# Fitting a minibinder to Irc19, one side chain at a time

How does a small protein grip a surface that is part oily and part polar? This site on Kluyveromyces Increased recombination centers protein 19 (Irc19) is mostly helical, with leucines, isoleucines and a phenylalanine set among lysines, arginines and asparagines. Covering it means displacing water from both kinds of side chain.

The target sequence is: MVLIKSRKSIVTATNVCINSSSKFYLTEEQVQSLGDKEFLTASYRRFLRMRQFISKRQMVKESYTTYLRYKFKIEDFELKRSKLLSVSGMSAMDFRSSVQKSLCFLIKAFSISDAYSKDMIDDSHKCKKIIKNLLTVDYHRNRIINRSSNMYQYYRKDFTFFTDGQNIGLKQFEENLMRLNECLGTRL

The starting design, a 67-residue minibinder, is: SPAGYSESEVQQLISESANSNAVLLRAIARERLRARGSTSEEEYERILASLKKEYREVMGGKDSDLD

The predicted pose of the binder on its target:
């Protein structure tokens, strides 16, 4: 049953479908032609717009916003990649394309069309679980790190120091996520 | 180089990343216990139960994710 229909989205009792021509996406012109500052601003706004589709729960919205700020302002993605994957050199990914693909991954996680096959719906649900796992890890690490004023940045940058066996699940998740980024061209 | 991942390997990575909830919550519980300087298994279990409740109530997760 369609509850709300607009040019940007269709809302049913169980699903939201985001129109591919909507303001939630980065256009190819925006990826290729914007100045660096304008590109980052446009990208950040699009990720922020997704907040409402990720959850109606305020704590999840805040966790997501905190994670976005970390990704845009603090994370050294290439250093993290090199440490987690034990590689040298830069990724082959174009930065702007990786941001666009990350946004598409997020939209796929929270947008389901009535025309989707069962396989496409299952894929969307898996992407959604990955995003929720990201937010869960980040939320809890923030709470641990905030007991020590400098641990937040160090802890995230030193994922390779999960050596005591009790944190193997966190290490495995972060390694798998970085390998997935390599495969999909994302920077989640 | 971008070479090296088959479609089946990509699907395995997606599935493992999606289905890691229970492992993640156990790992987070251990990290919290460690941060408190504790080795108490009772305290670990209380932390884990709290994390599972928070996952359901705050993150909107399903109980089936935690098995």
């Amino acid at each position: 049953m369609v509850l709300i229909k607009s040019r940007k989205s269709i809302v049913t009792a169980t699903n939201v479908c985001i129109n591919s021509s909507s303001k939630f996406y980065l256009t190819e012109e925006q990826v290729q032609s914007l100045g660096d500052k304008e590109f980052l601003t446009a990208s950040y706004r699009r990720f922020l717009r997704m907040r409402q589709f990720i959850s109606k729960r305020q704590m999840v919205k805040e966790s997501y916003t905190t994670y976005l700020r970390y990704k845009f302002k603090i994370e050294d993605f290439e250093l993290k990649r090199s440490k987690l994957l034990s590689v040298s050199g830069m990724s082959a990914m174009d930065f702007r394309s990786s941001v666009q693909k990350s946004l598409c991954f997020l939209i796929k996680a929270f947008s389901i069309s009535d025309a989707y096959s069962k396989d496409m719906i299952d894929d969307s649900h898996k992407c959604k679980k990955i995003i929720k796992n990201l937010l869960t890890v980040d939320y809890h690490r923030n709470r641990i790190i905030n007991r020590s004023s400098n641990m937040y940045q160090y802890y995230r940058k030193d994922f390779t120091f999960f050596t005591d066996g009790q944190n193997i699940g966190l290490k495995q998740f972060e390694e798998n996520l970085m390998r997935l980024n390599e495969c999909l061209g994302t920077r989640l | 180089s971008p070479a090296g991942y088959s479609e089946s390997e990509v699907q395995q990575l997606i599935s493992e990343s999606a289905n890691s909830n229970a492992v993640l919550l156990r790992a987070i519980a251990r990290e919290r216990l460690r941060a408190r300087g504790s080795t108490s298994e009772e305290e670990y279990e209380r932390i884990l139960a709290s994390l599972k409740k928070e996952y359901r109530e705050v993150m909107g997760g399903k109980d089936s994710d935690l098995d």

All structures and outcomes here are computed rather than measured, so real binding may differ. Each design makes a change to the working design, meaning the best so far, and is compared with it.

## 1. What does p.Ser17Met do?

It is predicted to improve binding greatly. In the binder's first helix, Ser17 rests against target Ile130 while its backbone hydrogen-bonds to Asn133. Methionine keeps these contacts and also reaches target Phe173, Asn176, Leu177 and Leu180. Its long, flexible side chain probably fills a largely hydrophobic pocket that serine leaves open, outweighing losses elsewhere, such as binder Glu16's hydrogen bond to target Asn176. Met17 enters the working design.

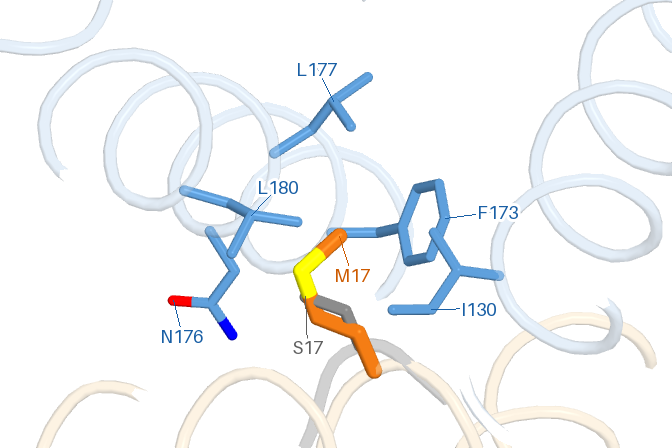
The p.Ser17Met change, with the old side chain gray, the new one orange, and target Ile130, Phe173, Asn176, Leu177 and Leu180 blue. Only one of the repeated predictions is pictured each time, with dashes for its possible hydrogen bonds; the text follows the consensus of the predictions, so the two can differ.

## 2. How does p.Val10Thr fare?

This design scores below the working design. Val10, early in the binder's first helix, lies against target Cys183, and threonine touches Leu184 as well. The side chains are similar in size, so the likely cost is putting a hydroxyl where a methyl meets nonpolar surface. Valine stays.

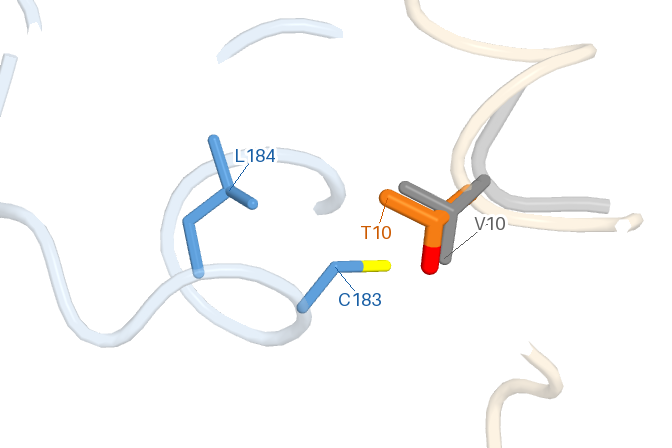
The p.Val10Thr change beside target Cys183 and Leu184.

## 3. What follows from p.Ser20Thr?

The change is predicted to impair binding and is dropped. Binder Ser20, a helical turn beyond Met17, hydrogen-bonds to target Asn133, whereas threonine leans on Phe173 instead. In this setting, the new packing apparently fails to repay the lost bond.

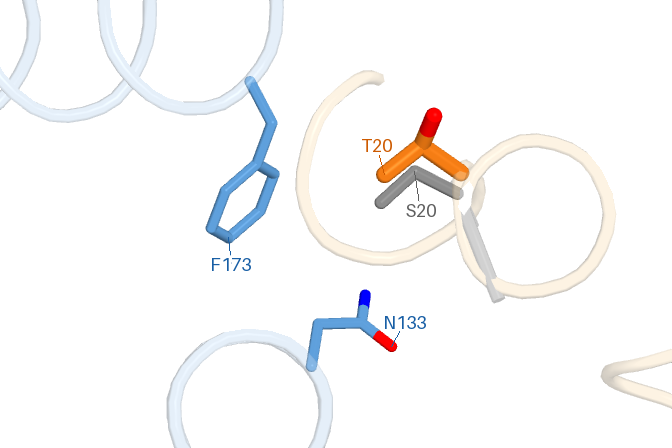
The p.Ser20Thr change with target Asn133 and Phe173.

## 4. What is the effect of p.Arg32Thr?

It is predicted to be tolerated, without benefit. Arg32, in the binder's first helix, hydrogen-bonds to target His140 and contacts Ile144, but sits near the similarly charged Arg143. Threonine only grazes Ile144. Relief from repulsion may offset the lost contacts, and arginine remains.

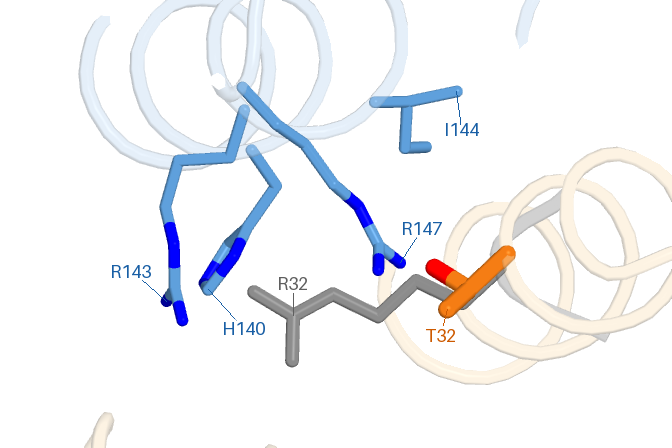
The p.Arg32Thr change near target His140, Arg143, Ile144 and Arg147.

## 5. What happens with p.Glu31Leu?

The design scores about level with the working design, which keeps glutamate. From the first helix, binder Glu31 forms a salt bridge with target Arg141 and touches Ile144. Leucine retains only the Ile144 contact, suggesting that the bridge adds little, as is common when water competes for the charges.

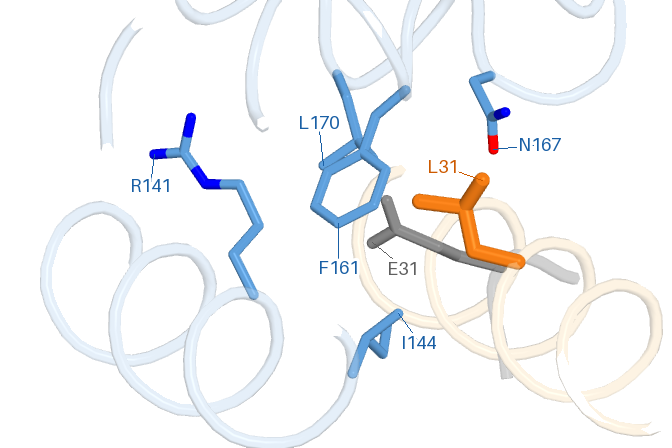
The p.Glu31Leu change among target Arg141, Ile144, Phe161, Asn167 and Leu170.

## 6. How does p.Leu24Met compare?

Methionine here is predicted to be damaging. Leu24, midway along the binder's first helix, nestles against target Asn133, Val137 and Phe173. Methionine trades the Asn133 contact for Leu170. Both side chains are hydrophobic, so leucine's branched, less flexible shape may simply fit better. It stays.

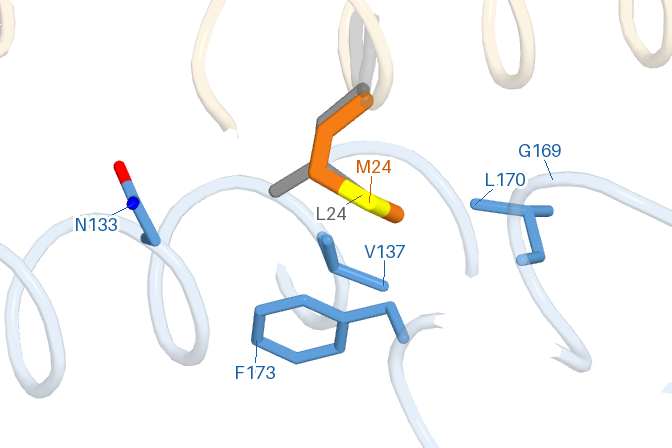
The p.Leu24Met change with target Asn133, Val137, Gly169, Leu170 and Phe173.

## 7. What does p.Met17Tyr do?

It scores far below the working design. Binder Met17 sits among target Ile130, Phe173, Asn176, Leu177 and Leu180, but with tyrosine the complex cannot be modelled reliably, leaving no new contacts to inspect. A rigid ring tipped with a hydroxyl plausibly cannot fit where methionine bends into place. Methionine is retained.

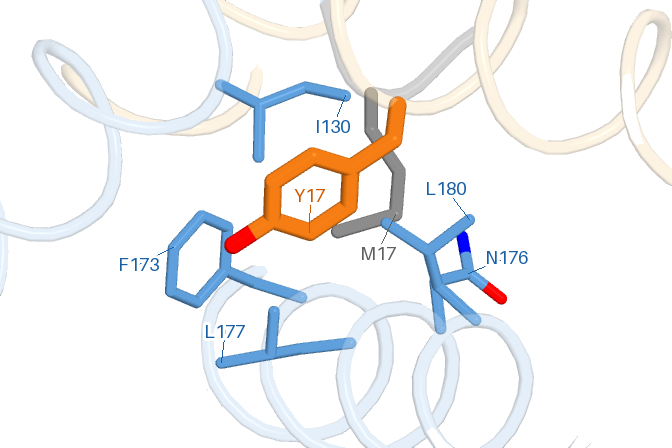
The p.Met17Tyr change with target Ile130, Phe173, Asn176, Leu177 and Leu180.

## 8. What comes of p.Val23Thr?

Predicted binding is essentially unchanged, and valine stays. Val23, on the binder's first helix, only brushes target Gly169, and threonine finds no lasting partner, as might be expected at the interface's edge. Elsewhere, binder Glu31 gains a hydrogen bond to target Asn167, while binder Asp65 loses its salt bridge to target Lys129.

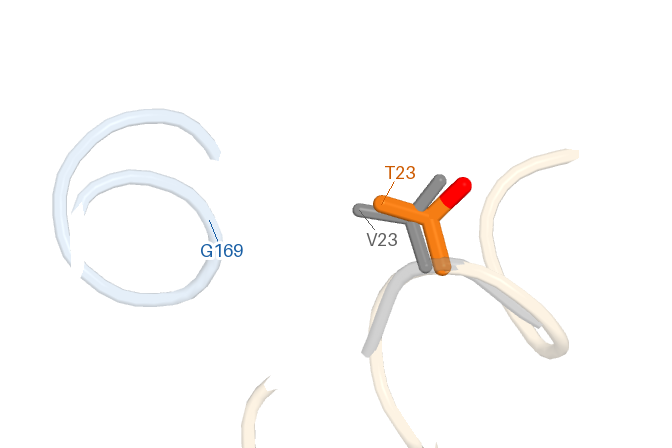
The p.Val23Thr change near target Gly169.

## 9. How does p.Ile28Asn fare?

It is predicted to impair binding severely. Ile28, in the binder's first helix, presses against target Val137 and His140, while asparagine merely skims His140, Ile144 and Leu170. The polar amide probably gives up valuable hydrophobic packing. New contacts elsewhere, including a hydrogen bond from binder Glu54 to target His140, do not rescue the design, and it is discarded.

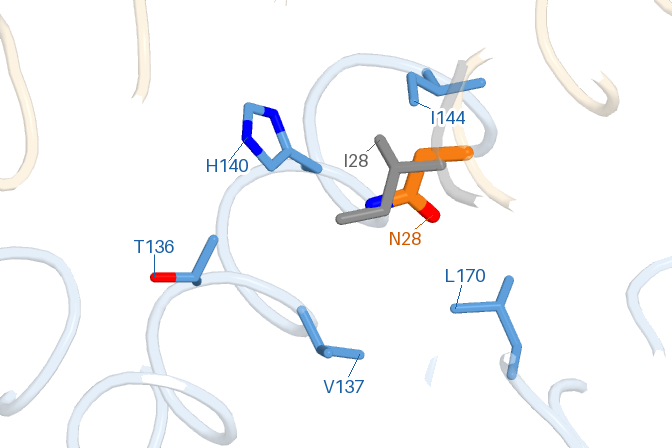
The p.Ile28Asn change among target Thr136, Val137, His140, Ile144 and Leu170.

## 10. What is the effect of p.Asn21Thr?

The change is predicted to be advantageous. At this first-helix position, both asparagine and threonine hydrogen-bond to target Asn133, so that bond alone does not explain the gain. Binder Leu24 regains contact with target Leu170, hinting that the compact threonine lets the helix settle better. Thr21 joins Met17 in the working design.

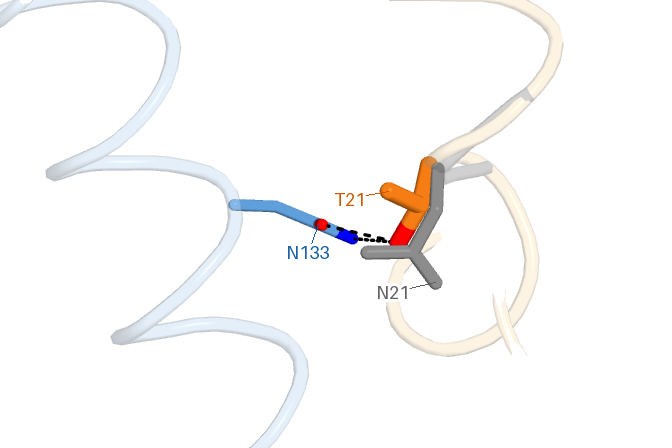
The p.Asn21Thr change beside target Asn133.

## 11. What happens with p.Arg36Glu?

Reversing this charge is predicted to be tolerated. Neither side chain, late in the binder's first helix, engages the target consistently, which probably explains the indifference. Binder Ala27 picks up target Gly169 as binder Leu24 lets go of Leu170. The change is not adopted.

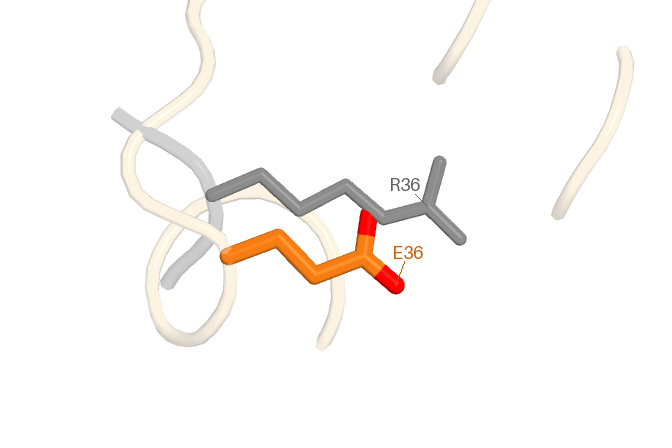
The p.Arg36Glu change, with no target residue close enough to draw.

## 12. How does p.Asp65Tyr compare?

The two designs score about the same, so aspartate remains. In the binder's tail loop, Asp65 forms a salt bridge with target Lys129. Tyrosine instead makes glancing contact with target Val11, Thr12 and Ala13. The tail may be mobile enough that neither arrangement matters much.

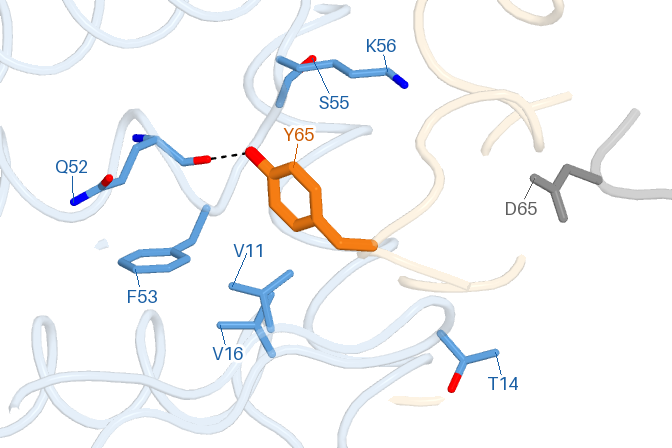
The p.Asp65Tyr change, with the old binder laid onto the new pose, near target residues including Val11, Thr14, Val16 and Phe53.

## 13. What follows from p.Glu31Met?

It is predicted to be neutral. Binder Glu31 now lies against target Met151, and methionine instead meets Ile144, Tyr152 and Leu170, while binder Ala3 loses touch with target Glu182. The broader hydrophobic contact brings no evident reward, and glutamate stays.

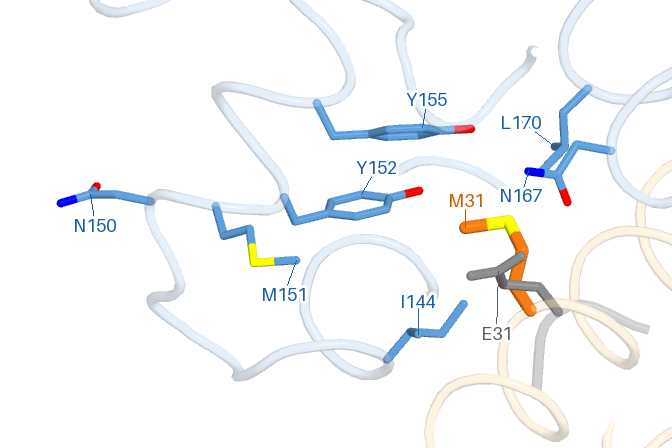
The p.Glu31Met change among target residues including Ile144, Met151, Tyr152 and Leu170.

## 14. What does p.Ser20Thr do alongside Thr21?

It scores level with the working design and is not kept. Binder Ser20 now only grazes target Asn133 and Phe173, and threonine again rests on Phe173. Serine has no hydrogen bond to lose here, which may be why the earlier penalty disappears, even though binder Ala3 and Leu24 lose contact with target Glu182 and Leu170, respectively.

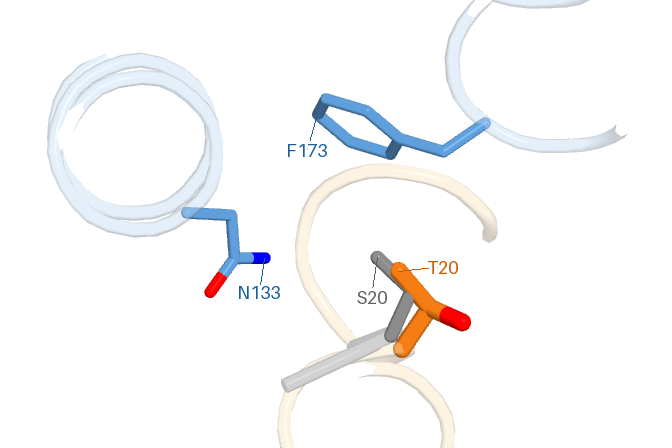
The p.Ser20Thr change beside target Asn133 and Phe173.

## 15. What comes of p.Glu31Lys?

Lysine is predicted to be tolerated, with no gain to carry forward. It exchanges glutamate's contact with target Met151 for Ile144 and Asn167. With acidic, basic and hydrophobic side chains scoring alike, binder position 31 appears to have little chemical preference.

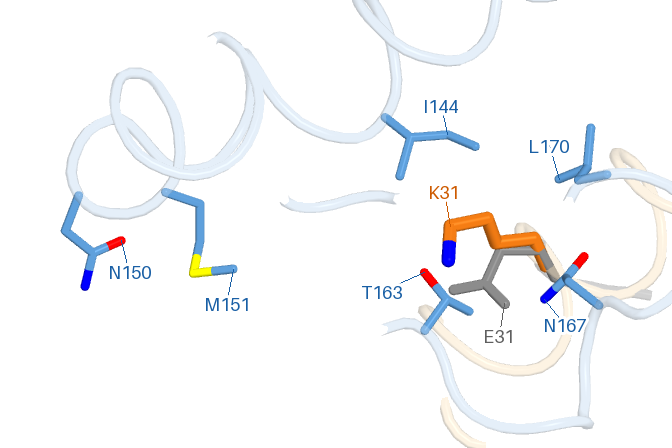
The p.Glu31Lys change near target residues including Ile144, Met151 and Asn167.

## 16. How does p.Leu25Gly fare?

This change is predicted to be damaging, so leucine stays. Binder Leu25 only brushes target Thr136, and glycine makes no lasting contact, though binder Ala27 gains one with target Gly169. These contacts hardly explain the drop. Glycine's flexibility may instead destabilize the first helix, where it sits.

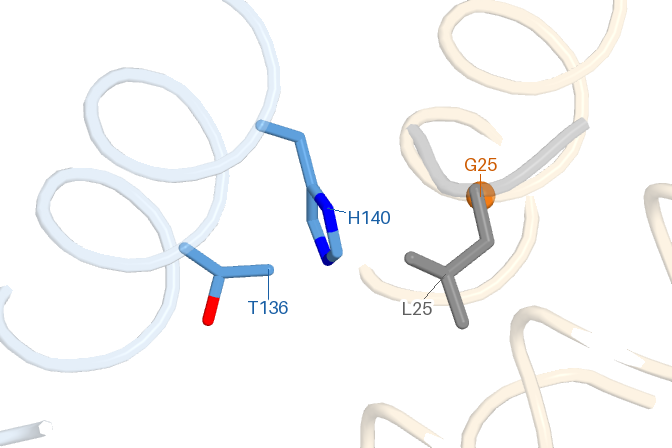
The p.Leu25Gly change with target Thr136 and His140.

## What this target wants from a binder

The best design overall is p.Ser17Met/p.Asn21Thr, which scores far above the start and has a confidently predicted interface.

Its sequence is: SPAGYSESEVQQLISEMANSTAVLLRAIARERLRARGSTSEEEYERILASLKKEYREVMGGKDSDLD

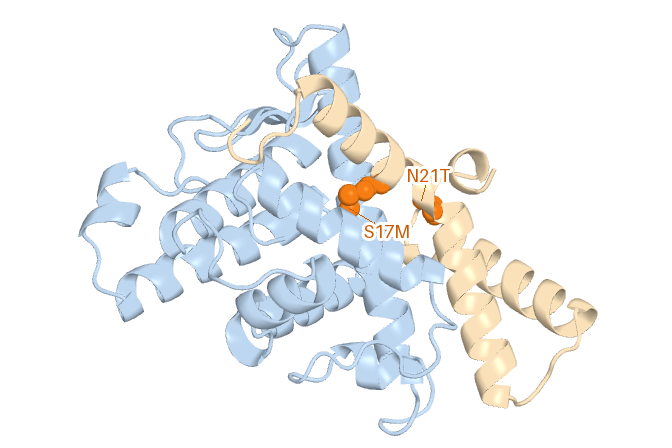
The final complex, with the target pale blue, the binder pale orange and the side chains changed by p.Ser17Met/p.Asn21Thr as orange spheres.

The predictions favor a well-fitted hydrophobic face on the binder's first helix. Above all, they favor flexible methionine at position 17, reaching toward target Ile130, Phe173, Leu177 and Leu180. Branched, nonpolar Val10, Leu24 and Ile28 extend that face, while threonine is preferred to asparagine at position 21 for hydrogen bonding to target Asn133. Binder Leu13, Ile14 and the second helix also contact the target, but their preferences are untested.

The predictions disfavor tyrosine at binder position 17 and asparagine at 28 most strongly, followed by threonine at 10, methionine at 24 and glycine at 25. Threonine at 20 is unfavorable where it costs a hydrogen bond. Positions 23, 31, 32, 36 and 65 accept the changes tried without gain, suggesting that predicted binding depends more on the fit of the central face than on the charges around it.